The target is the C-terminal domain-containing protein of a bacterial TetR family transcriptional regulator. Its site is a largely helical surface with an adjoining loop. Every structure and binding effect described here is computed, not measured.

Target sequence: MSALNQSRYELTDLALDRYSERFLHYILEALQLPTARQVAAHILFNAADLNTRYPDHTGCLGINGAVAGSDEAEPVRQALIDFRAAGQAQLRERFERAKAEGDLPETAKADALAAFVMALTHGMAVLAKAGFSREMLEAVAEQALSTWPTDRSTLSENSP

Starting 63-residue minibinder: MRILRVYLDKNKDGSYTITVEDEDGKTKTFHLKNPLVIWSLLQFIGSVAAAKFDGIEIILRKN

The binder lays one helix across the site, near target Y19, L24, I27 and F83, with its strands alongside. Each round mutates the binder and compares it with the running best, initially this starting design.

Round 1 is F44Y, in the helix, where phenylalanine touches target L16, Y19, S20 and F23. Predicted binding is about the same, and the mutation is dropped. Tyrosine keeps target Y19 and F23, and its hydroxyl seems to add nothing.

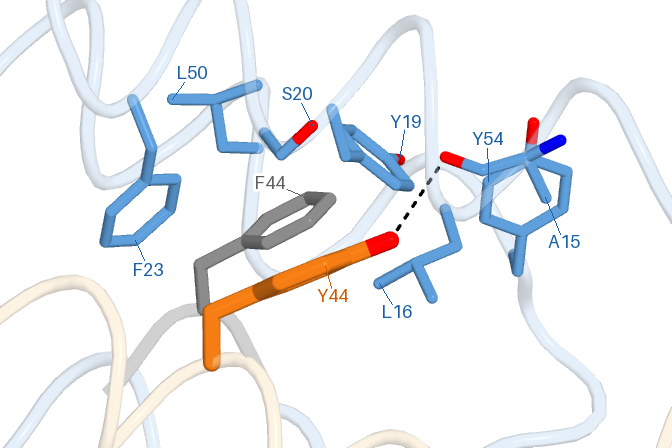
F44Y near target Y19 and F23, with the old side chain gray, the new one orange and target residues blue. Dashes in these pictures mark polar contacts in a single prediction; the text follows the consensus of the predictions, so the two can differ.

Round 2 tries L60Q on the fourth strand, where leucine rests against target P75. The variant is predicted to bind about as tightly and is not kept. Glutamine only grazes target P75, V76 and A79 in a shifted pose, suggesting that the leucine contact matters little.

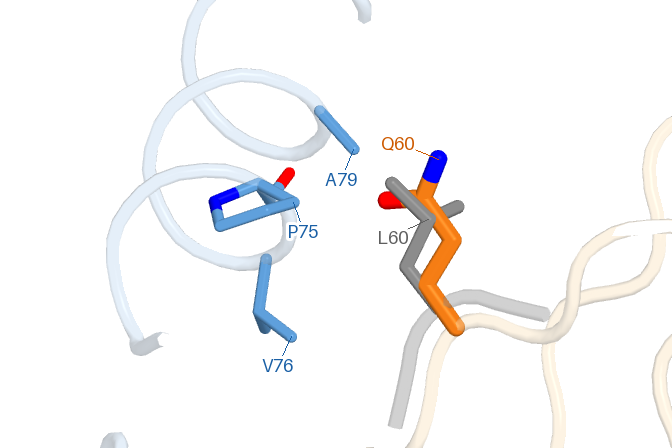
L60Q beside target P75, V76 and A79.

In round 3, K26Q replaces a third-strand lysine that forms a salt bridge with target D13. Predicted binding holds level, so lysine stays. The pose shifts and glutamine hydrogen-bonds to target Y9, perhaps trading one polar contact for another of similar worth.

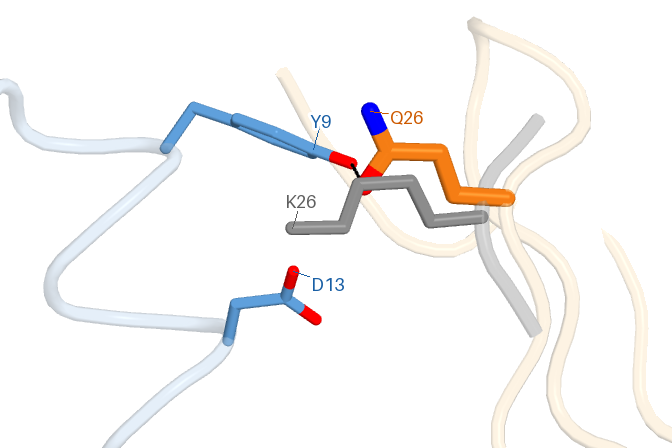
K26Q with target Y9 and D13.

Round 4, F44V, removes the ring lying against target L16, Y19, S20 and F23. This is a better predicted binder and becomes the running best. Valine touches only target Y19 and S20, but the pose shifts: binder M1 gains a backbone hydrogen bond to target T12, and binder V20 reaches target L16. A smaller side chain may let the binder settle more favorably.

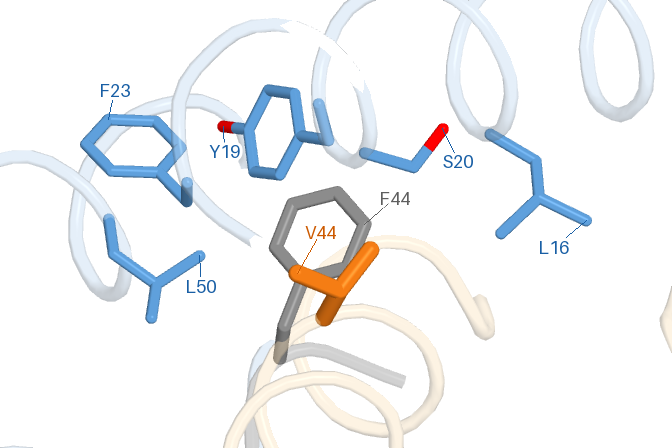
F44V among target L16, Y19, S20 and F23.

Round 5 combines L42P/F53M/L60T. Helix residue L42 touches target L61 and G62, loop residue F53 touches target T58, G59 and K129, and binder L60 meets target P75. The variant is predicted to bind far more weakly and is discarded. It cannot be placed reliably on the target. Proline breaks helical hydrogen bonding and is a likely cause, though it is not tested alone.

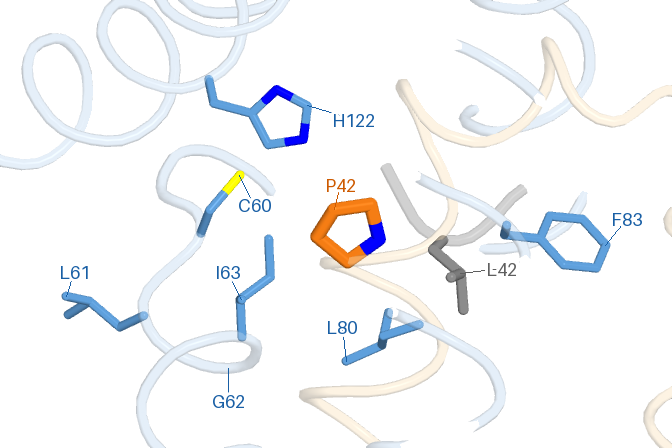
L42P near target L61, G62 and F83.

Round 6 makes I45V/A51L/I58V. In the helix, I45 touches target L61 and A51 brushes target H57, while strand residue I58 meets target L61 and V76. The result is a poorer predicted binder and is set aside. The pose moves, positions 45 and 51 have no stable contact, and binder V58 retains only target V76. Shortening both isoleucines may loosen hydrophobic packing, but the effects cannot be separated.

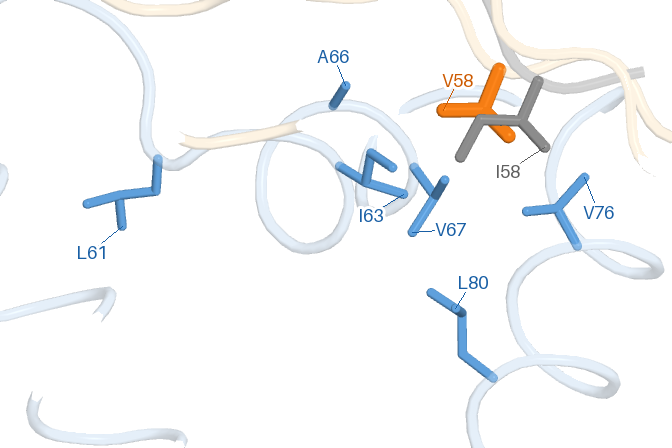
I58V near target L61 and V76.

Round 7 is M1P/L41D/F53W/D54N. Binder M1 contacts target Y9 and T12, helix residue L41 touches target L24, binder F53 lies against target T58, G59 and K129, and binder D54 has no steady partner. Predicted binding is much weaker, and none of these is kept. No dependable pose emerges. A charge facing target L24 could be costly, as could proline's lack of a backbone NH.

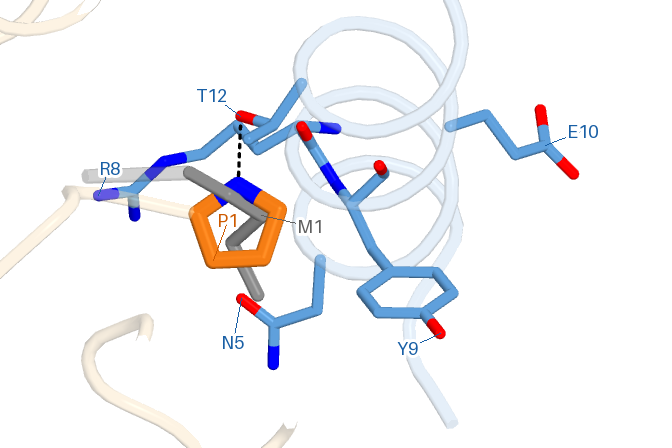
M1P near target Y9 and T12.

Round 8 tests Y16W on the second strand, where tyrosine touches target F83. Predicted binding is essentially unchanged, and the running best stands. Tryptophan makes the same contact, so either ring appears to serve.

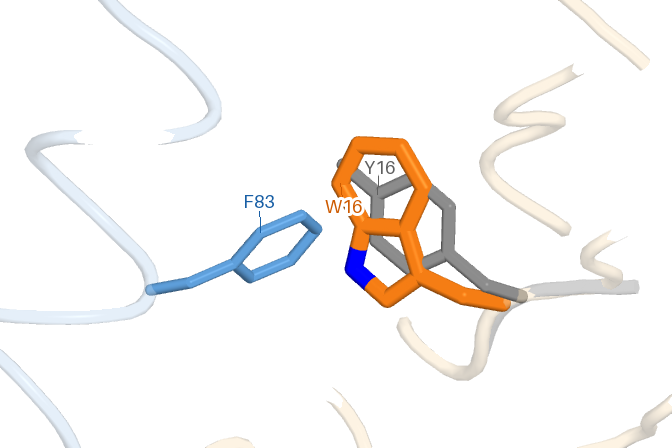
Y16W beside target F83.

In round 9, I58G removes the side chain that meets target L61 and V76. The variant is predicted to bind more weakly and is dropped. Glycine scarcely reaches target E72 and V76, and the pose shifts. Isoleucine probably supplies useful hydrophobic bulk, and glycine may also destabilize the strand.

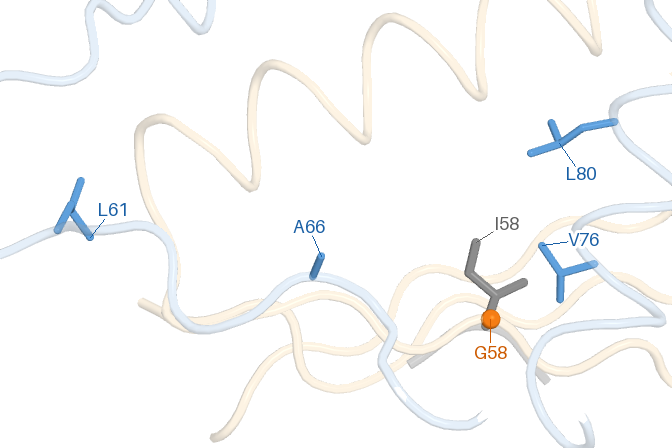
I58G near target L61 and V76.

Round 10 brings D24K/L36W/S40N/V44H. Loop residue D24 grazes target Y9. Along the helix, L36 touches target I27, L28, G87 and Q90, S40 touches target L24 and Y26, and V44 touches target Y19 and S20. The combination is predicted to bind more tightly and becomes the running best.

In a shifted pose, binder W36 sits among target I27, I43, G87, L91 and M118, binder N40 hydrogen-bonds to target Y26, and binder H44 meets target F23. Binder K24 lies near the like charge of target R8, which is unlikely to help. Filling a hydrophobic pocket and adding a hydrogen bond could explain the gain, but no mutation is isolated.

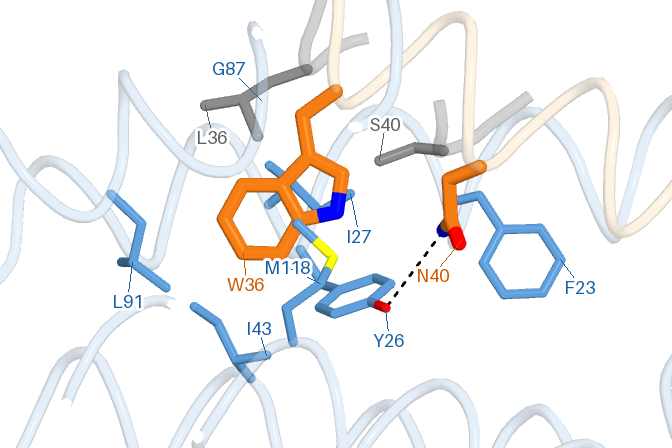
L36W and S40N among target Y26, I27, I43, L91 and M118.

Round 11 tries L8E/H44R/F53S. First-strand L8 brushes target F83, binder H44 touches target F23, and binder F53 now touches target T12. This is a far poorer predicted binder and is not carried forward. Its position on the target is uncertain. New charges in hydrophobic surroundings may disturb the fold or the interface.

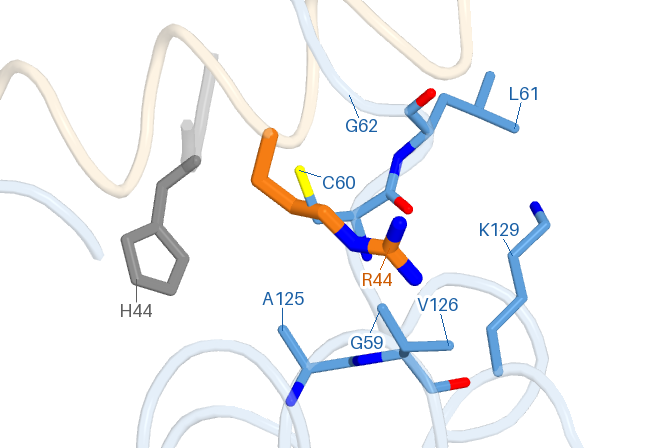
H44R, with the variant laid onto the earlier design's pose, near target L61, V126 and K129.

Round 12 is F30L on the third strand, where the ring touches target S20. The variant is predicted to bind much more weakly, so phenylalanine stays. Leucine still touches target S20, but the pose shifts, and binder V48 and A51 lose target L16 and H57, respectively. Other contacts form, and the changes do not explain so large a drop.

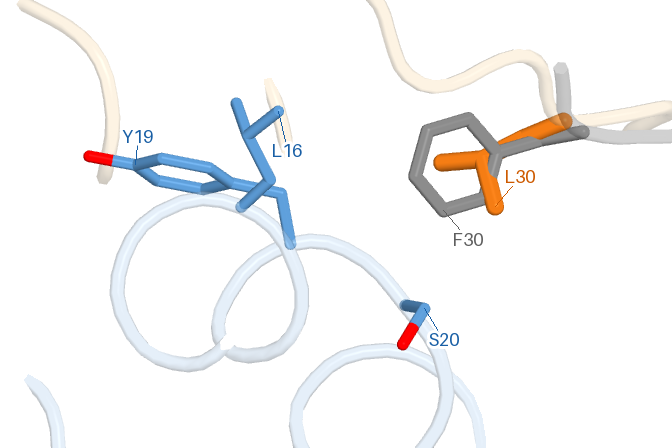
F30L with target L16, Y19 and S20.

Round 13 replaces the same phenylalanine, against target S20, through F30M. Predicted binding is comparable, and the running best is unchanged. Methionine reaches target L16 and L24. A ring is apparently not essential, and a flexible chain may fit where branched leucine does not.

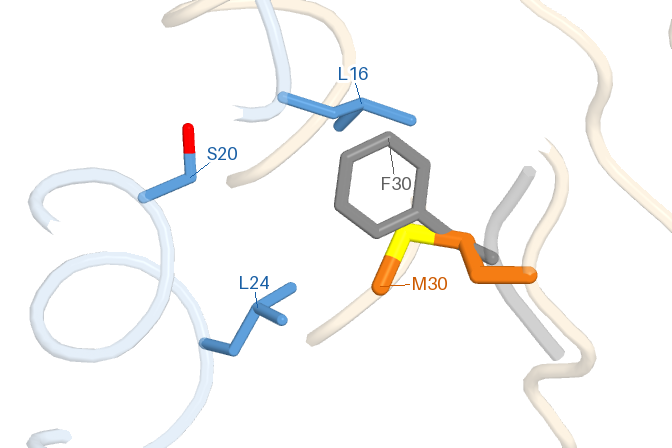
F30M with target L16, S20 and L24.

Round 14 combines R2I/K24H/I38P/H44W. Binder R2, on the first strand, and K24 both lie near target R8, while helix residues I38 and H44 touch target F83 and F23, respectively. A far poorer predicted binder results and is discarded. Positions 2 and 24 lose steady contact, binder P38 still meets target F83, and binder W44 spreads over target L16, Y19, F23, R53 and Y54. Proline may distort the helix, or tryptophan may crowd it, outweighing any relief of charge repulsion.

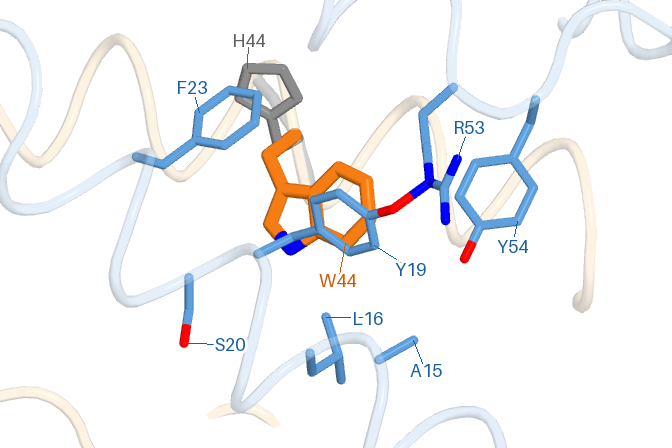
H44W among target L16, Y19, F23, R53 and Y54.

Round 15 makes Y16W/V48I/F53A. Binder Y16 touches target F83, helix residue V48 touches target L16, and binder F53 touches target T12. The variant is a better predicted binder and takes over as the running best. Binder W16 keeps target F83, binder I48 reaches target A15 and H57, and binder A53 has no lasting contact. Binder H44 trades target F23 for Y54. Since Y16W alone made no difference in an earlier design, the gain more likely comes from isoleucine's extra reach, the smaller loop residue, or both.

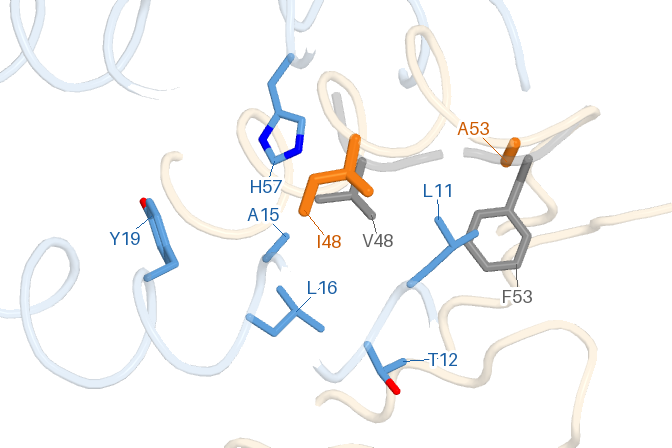
V48I and F53A near target T12, A15, L16 and H57.

Round 16 is V20L/I48D/I56K. Second-strand V20 grazes target L16, binder I48 touches target A15 and H57, and fourth-strand I56 touches target I63. The variant is predicted to bind more weakly and is not kept. In a shifted pose, binder L20 meets target Y19, binder D48 only skims target K129, and binder K56 has no steady partner. Replacing two hydrophobic contact residues with charges probably costs more than leucine adds.

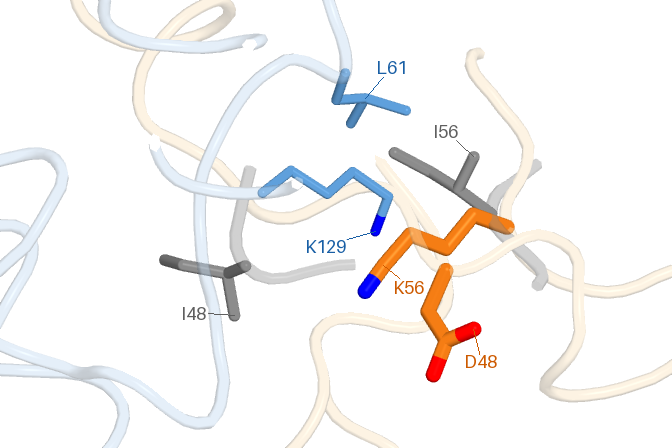
I48D and I56K, with the old binder laid onto the new pose, near target L61 and K129.

The best design overall comes from round 15 and carries Y16W/D24K/L36W/S40N/F44H/V48I/F53A relative to the start. It is predicted to bind far more tightly than the starting design, with a confidently modelled interface.

Final sequence: MRILRVYLDKNKDGSWTITVEDEKGKTKTFHLKNPWVIWNLLQHIGSIAAAKADGIEIILRKN

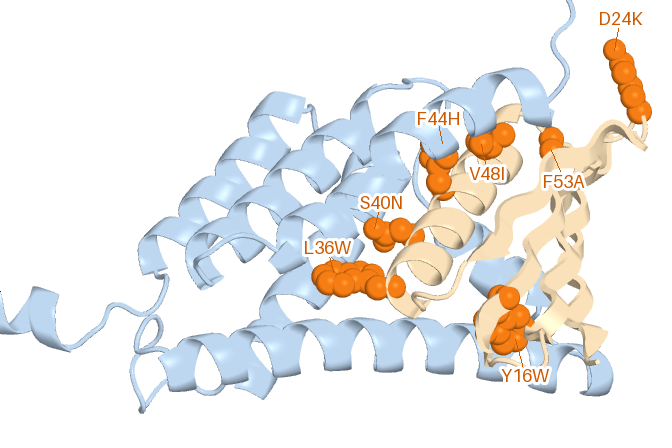
The final complex, with the target pale blue, the binder pale orange and side chains that differ from the start as orange spheres.

Against this target, the predictions favor an unbroken, mostly hydrophobic helix. The best design puts tryptophan at binder position 36 among target I27, I43, L91 and M118, and surrounds target F83 with binder W16, P35, I38, W39 and L42. Asparagine at binder 40 hydrogen-bonds to target Y26, and isoleucine at binder 48 meets target A15 and H57. Binder 44 does well with a modest side chain: valine improves on phenylalanine, and histidine belongs to a further improvement.

On the binder's strands, the predictions favor isoleucine at 58, against target I63 and V76, and phenylalanine or methionine at 30. Binder K26 and K28 pair with target D13 and D17, although glutamine is tolerated at 26, as it is at 60. The clearest things to avoid are leucine at binder 30 and glycine at 58. Proline within the helix at 38 or 42, arginine or tryptophan at 44, and charges at 8, 41, 48 or 56 also look unfavorable, though these are seen only alongside other mutations.